Scientist: A loop proline sits amid the site we are considering on a bacterial DSP-PTPase phosphatase fused to NAD+ kinase domain-containing protein.

The target sequence is: MSSLAQIEAFLPVSSTITTSGQPTTEQFADIASAGYNLIINLATPASSNWNPEESAIVENLGMEYIGIPIDWENPTLSDFDELATKLDENPERKIWVHCAKNMRVSAMMYLYHRLRKGYTEISARRYLEQIWQPNQIWQNFIDATIELYEE

The starting minibinder is: NEEEEEEKKLKELKEMMKEFAKEYAESPEQYEEAAEKLEEWFEDEGFRETLLAYVEKNDPEKVKNNLEILADELLNQ

The two are predicted to dock like this:
């Protein structure tokens, strides 16, 4: 079985971007071996599978680590803009974006695809729906963010 | 052998992605651009490894949905 196959909720989104839930310590070596060199983590220490050593593990493997902690109960436009900016600044880079279970990431990537990449609603929603149906907090955040951008 | 089986699987996945891109393209030119990008994607060993890992982990329905996601990316680049 491929080592990448065991990473929680992993889902390749493009040739350069893959998303997932929380990788284990050992799985970061597999990610590096697959050619990824930037890890963006949207989780916070409140997650039960949080790894406080992650930034050191990632950096020791030669990858860059960026934390954009997003409060599960209070995602913000600033959170989205920070992630979207990092993605826009690194268009050819192999990037692995994760949180605890891919839920936060899937919602933010839906917004990125729709608002920055010009995807239709149907196209942007494919990834999100494969992961989950957003709860009320996250659906309200999505709707509000779209409203602000499309005004 | 394993390499031959993997190459056959990758060829099948690439053809499925072409079919989705053709179905969803709004013009022949958009499809042609997507097909060229797809060939470039499949030259990337990391991409092939990641895609095969996804196929290994997931049932055929999830694989099909992911290939649609990837086809959308090809069309929206």

Colleague: That is the target's Pro12, which meets the binder's third and fourth helices. All the structures and binding outcomes here are computational estimates, and none has been measured.

Scientist: Each mutant builds on the best design so far, the reference. Binder Ala53, in helix 3, rests against target Leu4, Ala5 and Phe10, while Lys62, in helix 4, grazes target Gln130. Does Ala53→Pro/Lys62→Glu make a weaker binder?

Colleague: Yes, far weaker in the prediction, and no reliable bound arrangement emerges. Proline may disrupt helix 3, but the charge reversal could also contribute.

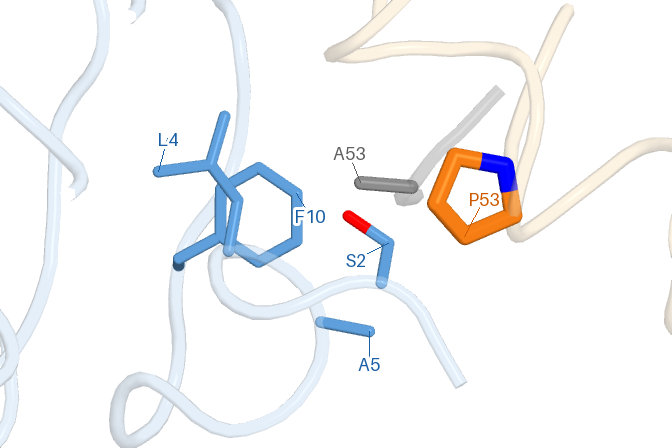
Ala53→Pro laid onto the reference pose, with the old side chain gray, the new one orange, and target Ser2, Leu4, Ala5 and Phe10 blue. In every panel, a dashed line is a polar contact in that particular model; the discussion ignores those that don't recur across predictions.

Scientist: Binder Leu70, in helix 4, lies against target Val13 and Ser14. Is Leu70→Val an improvement or a regression?

Colleague: A large predicted regression, with no convincing placement of the binder. Valine, shorter and branched near the backbone, probably reaches less well and suits the helix less.

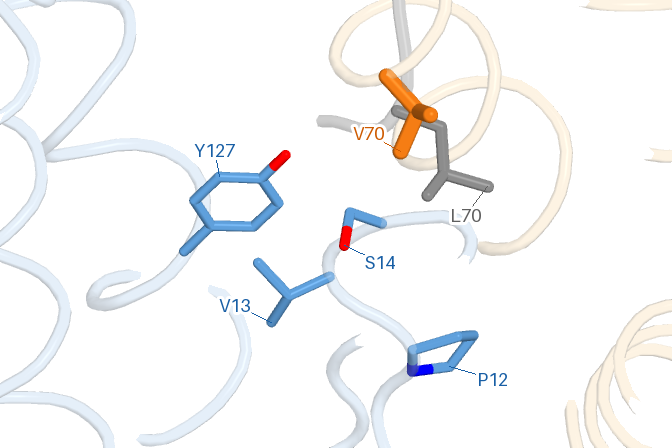
Leu70→Val beside target Pro12, Val13 and Ser14.

Scientist: Back at the contact with target Leu4, Ala5 and Phe10, does Ala53→Val retain, exceed or fall short of the reference's binding?

Colleague: It is predicted to fall short, and the docking becomes uncertain. This hydrophobic patch may leave room for little beyond a methyl group.

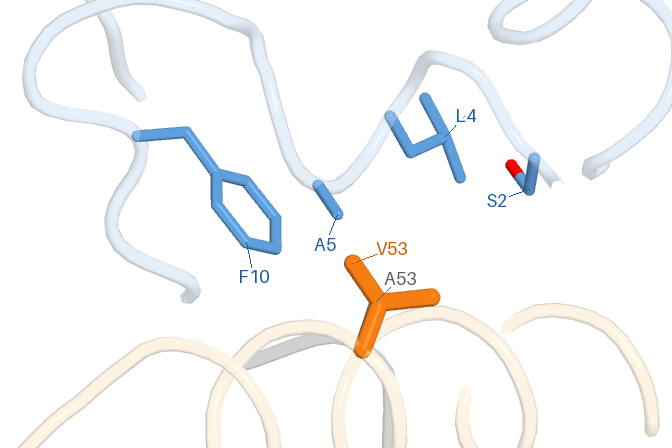
Ala53→Val beside target Leu4, Ala5 and Phe10.

Scientist: Binder Glu56, in helix 3, contacts target Met1 and Ser2. Glu73, in helix 4, touches target Ser14, salt-bridges to Lys117 and hydrogen-bonds to Tyr119. Would Glu56→Phe/Glu73→Arg weaken binding?

Colleague: Yes, computed binding is weaker, without a dependable pose. Arginine might repel target Lys117, though neither substitution is tested alone.

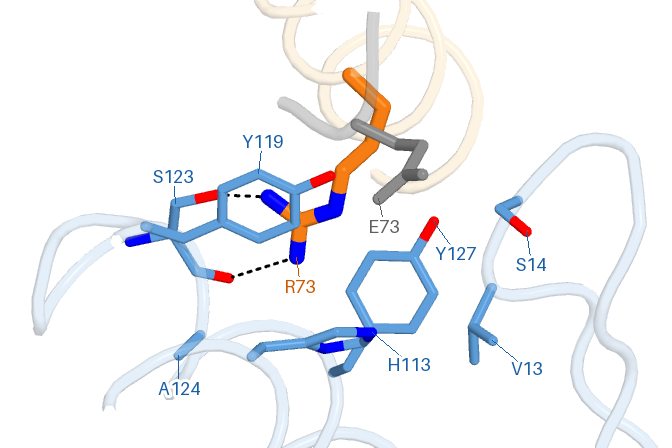
Glu73→Arg near target Ser14, His113 and Tyr119.

Scientist: Glu56→Gln/Ile69→Lys changes that helix 3 glutamate again, plus a helix 4 isoleucine nestled against target Val13, Arg126 and Tyr127. Improvement or regression?

Colleague: A severe regression, as modelled, with no trustworthy complex. Lysine plausibly brings positive charge into a greasy contact beside an arginine, although the glutamine may share the blame.

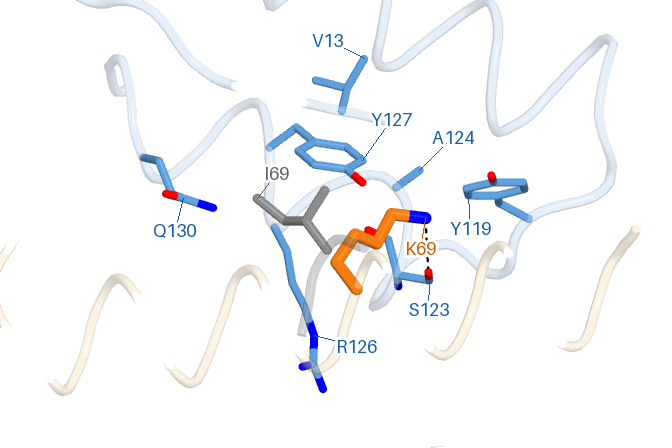
Ile69→Lys among target Val13, Arg126 and Tyr127.

Scientist: In helix 4, Glu68 forms a salt bridge with target Arg126, and Asn76 leans on target Tyr119. How does Glu68→Thr/Asn76→Gln measure up to the reference?

Colleague: Its predicted binding falls short. Thr68 hydrogen-bonds to target Arg126, and Gln76 still meets the tyrosine. Giving up the charge pair is a possible cause.

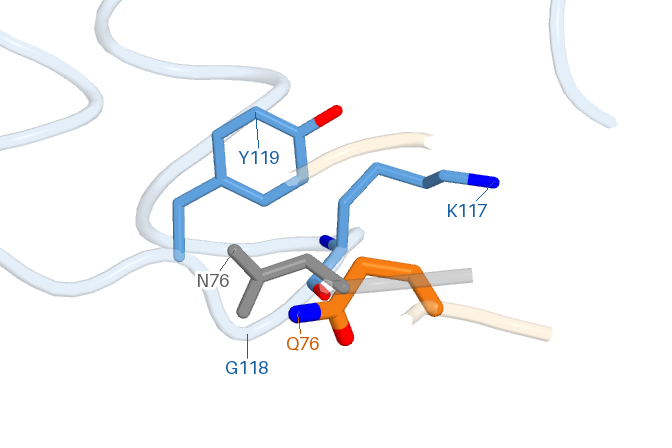
Asn76→Gln beside target Lys117, Gly118 and Tyr119.

Scientist: Binder Lys62 only brushes target Gln130. Is Lys62→Gly a weaker binder?

Colleague: Yes, it is expected to be, and its position on the target is unclear. That faint contact hardly explains it; glycine's flexibility may destabilize helix 4.

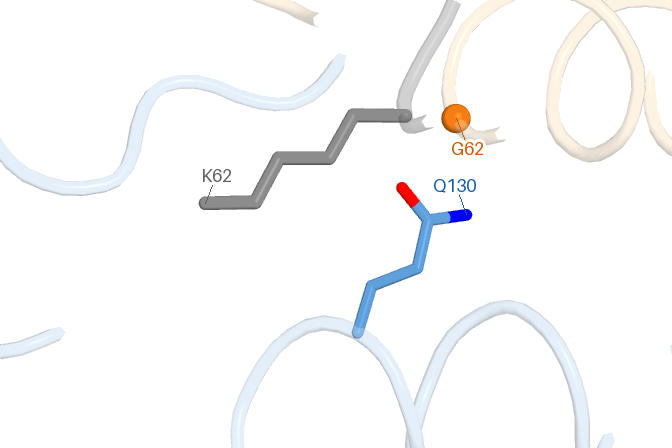
Lys62→Gly near target Gln130.

Scientist: Is Leu70→Gln, at the contact with target Val13 and Ser14, a step forward or back?

Colleague: Forward, by prediction, so it becomes the reference. Gln70 keeps both contacts, and binder Phe47 now reaches target Ser14. Unlike valine, glutamine offers length and a polar tip, which may suit this partly polar loop.

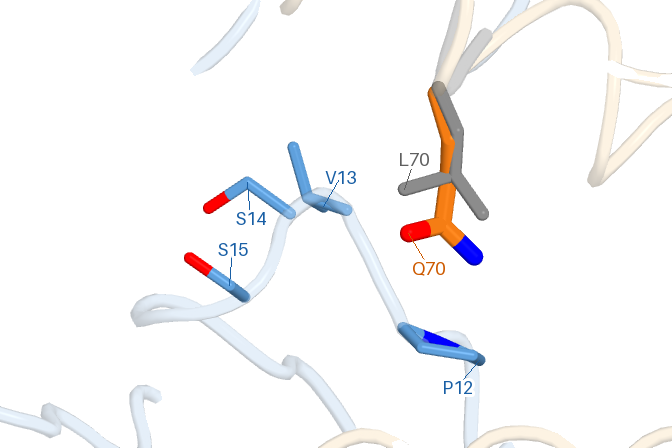
Leu70→Gln beside target Pro12, Val13, Ser14 and Ser15.

Scientist: Binder Thr50, in helix 3, sits against target Phe10 and Pro12. Does Thr50→Trp match, beat or trail the new reference?

Colleague: It trails badly in predicted binding, with no credible docked structure. The indole ring is probably too large for this spot.

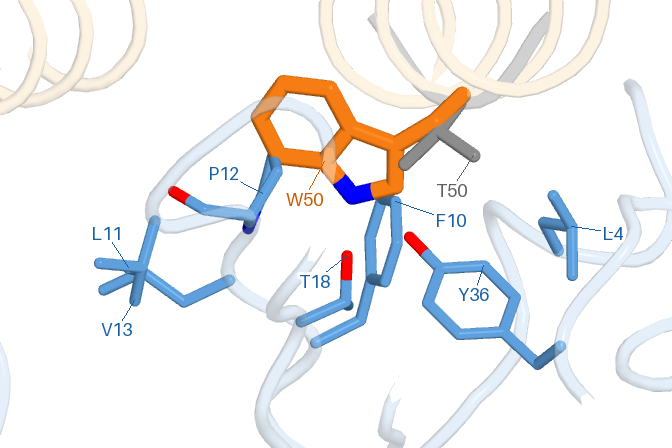
Thr50→Trp laid onto the reference pose near target Phe10, Pro12 and Tyr36.

Scientist: Binder Glu56 touches target Met1 and bonds to Ser2's backbone. Asp72, in helix 4, touches target Tyr119, hydrogen-bonds to Ser123 and pairs with Arg126. Does Glu56→Pro/Asp72→Asn weaken binding?

Colleague: Yes, greatly, in the model. Pro56 holds no consistent contact, Asn72 merely skims target Ser123, and binder Ile69 leaves target Val13. Helix distortion and the lost charge could both matter.

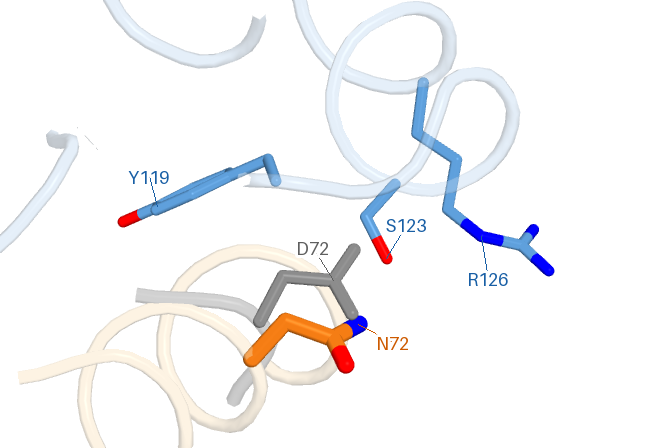
Asp72→Asn beside target Tyr119, Ser123 and Arg126.

Scientist: Asp72→Glu lengthens the acid facing those three target residues. Improvement or regression?

Colleague: A computed regression. Glu72 keeps target Tyr119 and Ser123 but loses the Arg126 salt bridge. The extra methylene presumably misplaces the carboxylate.

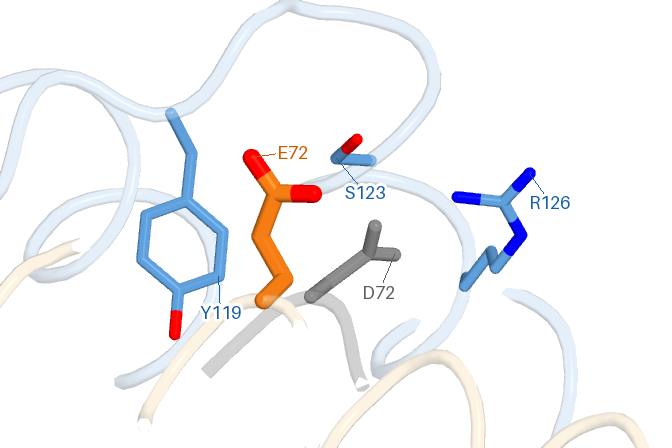
Asp72→Glu beside target Tyr119, Ser123 and Arg126.

Scientist: In this reference, binder Glu73 touches target Ser14 and hydrogen-bonds to His113 and Tyr119. Does Glu73→Gln retain, exceed or fall short of its binding?

Colleague: It falls short in the prediction. Gln73 simply rests on target Tyr119, without either hydrogen bond. Binder Ile69 loses target Val13 and binder Asp72 loses its salt bridge, suggesting that helix 4 shifts.

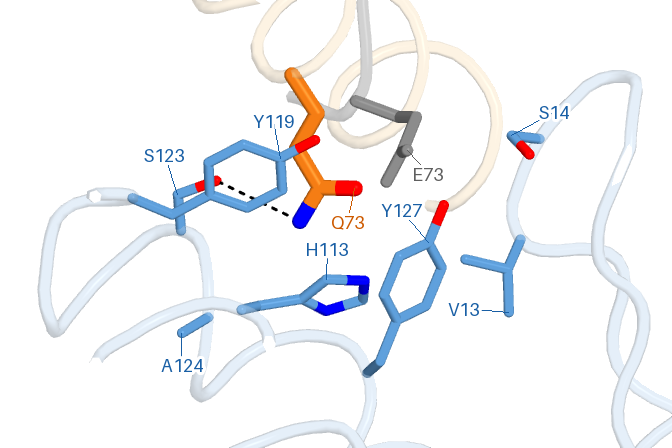
Glu73→Gln near target Ser14, His113 and Tyr119.

Scientist: Would replacing the same glutamate through Glu73→Lys give a weaker binder?

Colleague: Yes, much weaker, as computed. Lys73 touches target Ser14 and Tyr119, but the same hydrogen bonds and neighboring contacts disappear. Positive charge seems unwelcome here, consistent with the earlier arginine mutant.

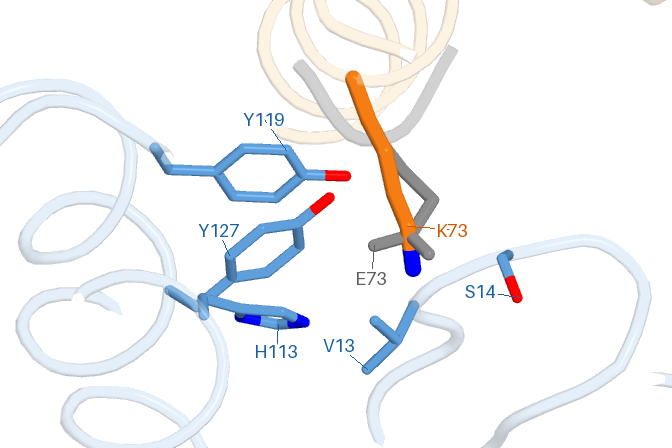
Glu73→Lys near target Ser14, His113 and Tyr119.

Scientist: Phe47→Tyr/Glu73→Ala changes that glutamate along with a helix 3 ring lying on target Ser14 and Ser15. Is it an improvement or a regression?

Colleague: A predicted improvement, and both substitutions enter the reference. Tyr47 keeps both serines, Ala73 just grazes target Val13, Ser14 and Tyr119, and binder Ile69 gains target Gln130. The hydroxyl may suit the serines, or alanine may steady the helix; their effects cannot be separated.

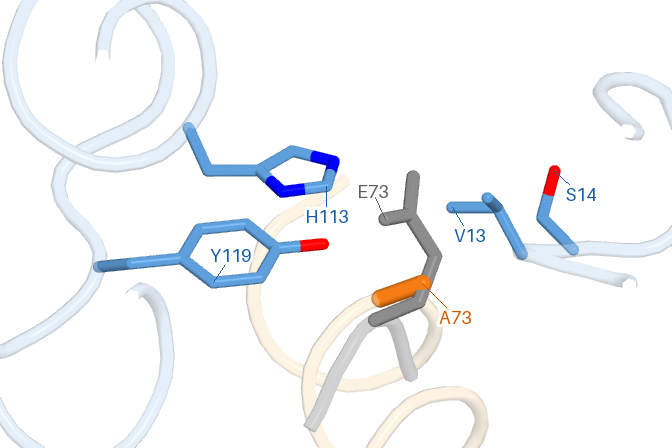
Glu73→Ala near target Val13, Ser14, His113 and Tyr119.

Scientist: Binder Gln70 now rests on target Val13. Does Gln70→Phe equal, surpass or lag behind the reference?

Colleague: It lags far behind in modelled binding. Phe70 covers target Pro12, Val13 and Ser14, but binder Tyr24 loses its contact with target Arg126, binder Asp72 its salt bridge, and binder Lys57 its bond to target Ala5. The ring may nudge the binder out of position.

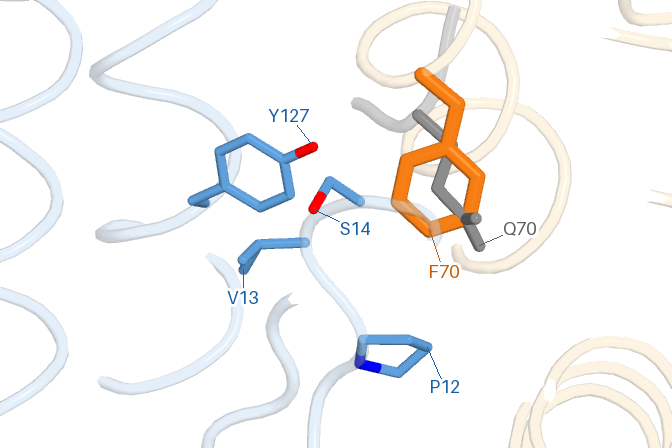
Gln70→Phe beside target Pro12, Val13 and Ser14.

Scientist: Binder Ala73 has only glancing contact with target Val13, Ser14 and Tyr119. Does Ala73→Phe weaken binding?

Colleague: No, it is predicted to strengthen it, and this becomes the reference. Phe73 fits against target Val13, His113, Tyr119, Ser123 and Tyr127, apparently filling an aromatic pocket. Binder Leu51 and Gln70 gain target Pro12. Binder Asp72 loses its salt bridge, so that pairing seems dispensable here.

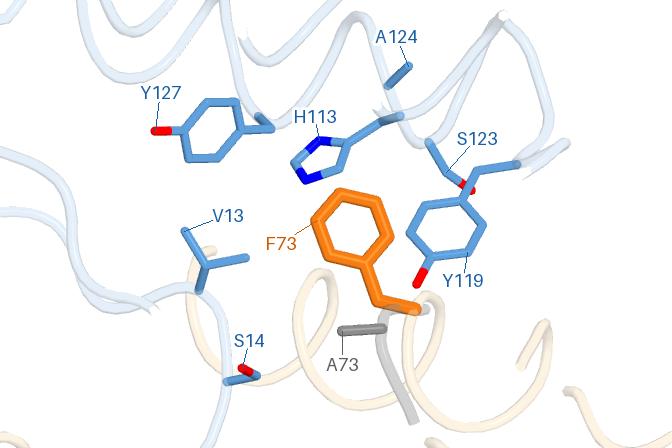
Ala73→Phe among target His113, Tyr119, Ser123 and Tyr127.

Scientist: Binder Asn66, in helix 4, hydrogen-bonds to target Gln130 and the backbone of Pro12. Is Asn66→Thr a gain or a setback?

Colleague: A large predicted setback, leaving the binding mode unresolved. Threonine probably cannot span the two partners as the amide does.

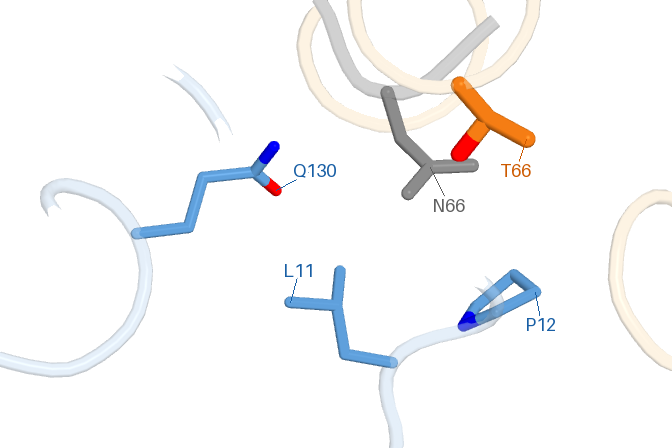
Asn66→Thr near target Leu11, Pro12 and Gln130.

Scientist: Binder Gly46, in helix 3, scarcely reaches target Ala34, while Gln70 lies on target Pro12 and Val13. Does Gly46→Thr/Gln70→Phe retain, exceed or fall short of the reference's binding?

Colleague: It is computed to fall short. Thr46 bonds to target Ala34's backbone and touches Gly35, Tyr36 and Lys94. Phe70 keeps the glutamine's partners, but binder Leu51 and Asn66 lose their holds on target Pro12. Given its earlier result, phenylalanine is the likelier culprit.

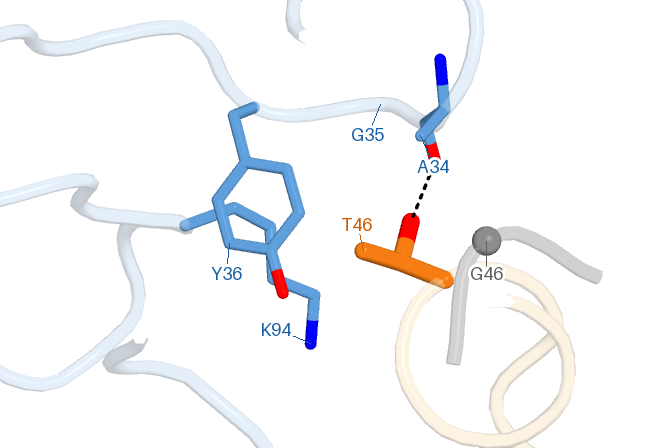
Gly46→Thr beside target Ala34, Gly35, Tyr36 and Lys94.

Scientist: Gly46→Thr/Asn76→Gln replaces that glycine near target Ala34 and the asparagine on target Tyr119. Is this a weaker binder?

Colleague: Stronger, in fact, by prediction, and both are kept. Thr46 makes the same contacts, and binder Thr50 hydrogen-bonds to target Tyr36. Gln76 adds hydrogen bonds to target Ser123 and the Thr120 backbone, while binder Asp72 gives up its bond to that serine. Extending the interface in two places probably helps, but neither substitution is isolated, and each also appears in a losing pair.

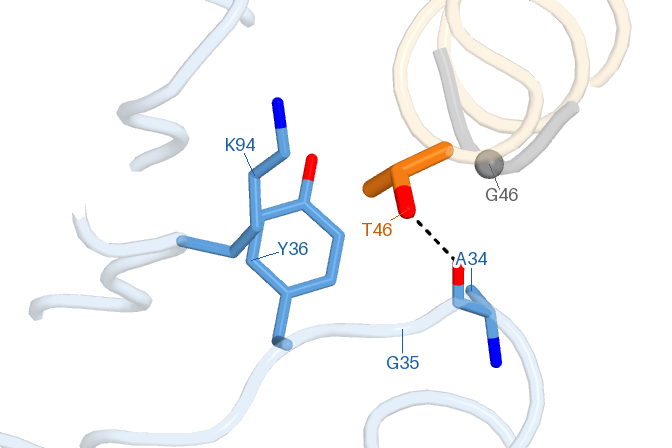
Gly46→Thr with target Ala34, Gly35, Tyr36 and Lys94.

Scientist: Which design comes out best overall?

Colleague: That one, with far better predicted binding than the start and a confidently modelled interface. It carries Gly46→Thr/Phe47→Tyr/Leu70→Gln/Glu73→Phe/Asn76→Gln.

Its sequence is: NEEEEEEKKLKELKEMMKEFAKEYAESPEQYEEAAEKLEEWFEDETYRETLLAYVEKNDPEKVKNNLEIQADFLLQQ

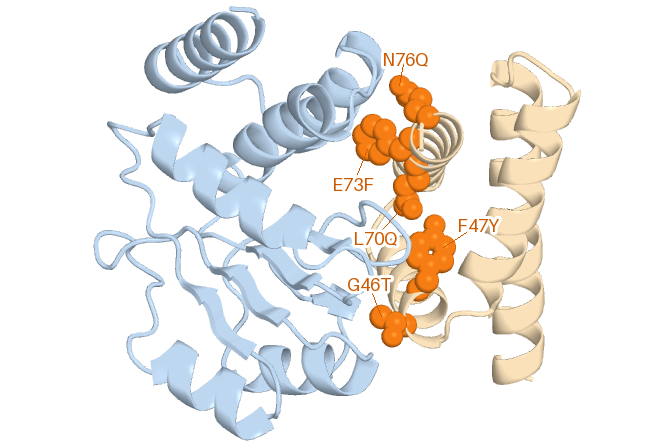
The final complex, with the target pale blue, the binder pale orange, and side chains that differ from the start as orange spheres.

Scientist: So what does this target want from a binder?

Colleague: On helix 3, the predictions favor compact side chains, Thr50 and Ala53, against target Pro12 and the Leu4, Ala5 and Phe10 patch. Binder Tyr54 covers the adjoining loop, while Tyr47 and Thr46, each supported only as half of a pair, meet the target's serines and its Ala34 region.

On helix 4, they favor a hydrogen-bonding amide at 66, hydrophobic isoleucine at 69, glutamine at 70 and an aromatic ring at 73, among target His113, Tyr119 and Tyr127. They also support keeping the short Asp72 and, less certainly, Glu68 opposite target Arg126 and Gln76 reaching the target backbone.

They disfavor extra bulk at binder positions 50 and 53, threonine at 66, valine or phenylalanine at 70, glycine at 62 and positive charge at 73. Lysine at 69 and prolines in helix 3 also look best avoided, though that evidence comes from double mutants.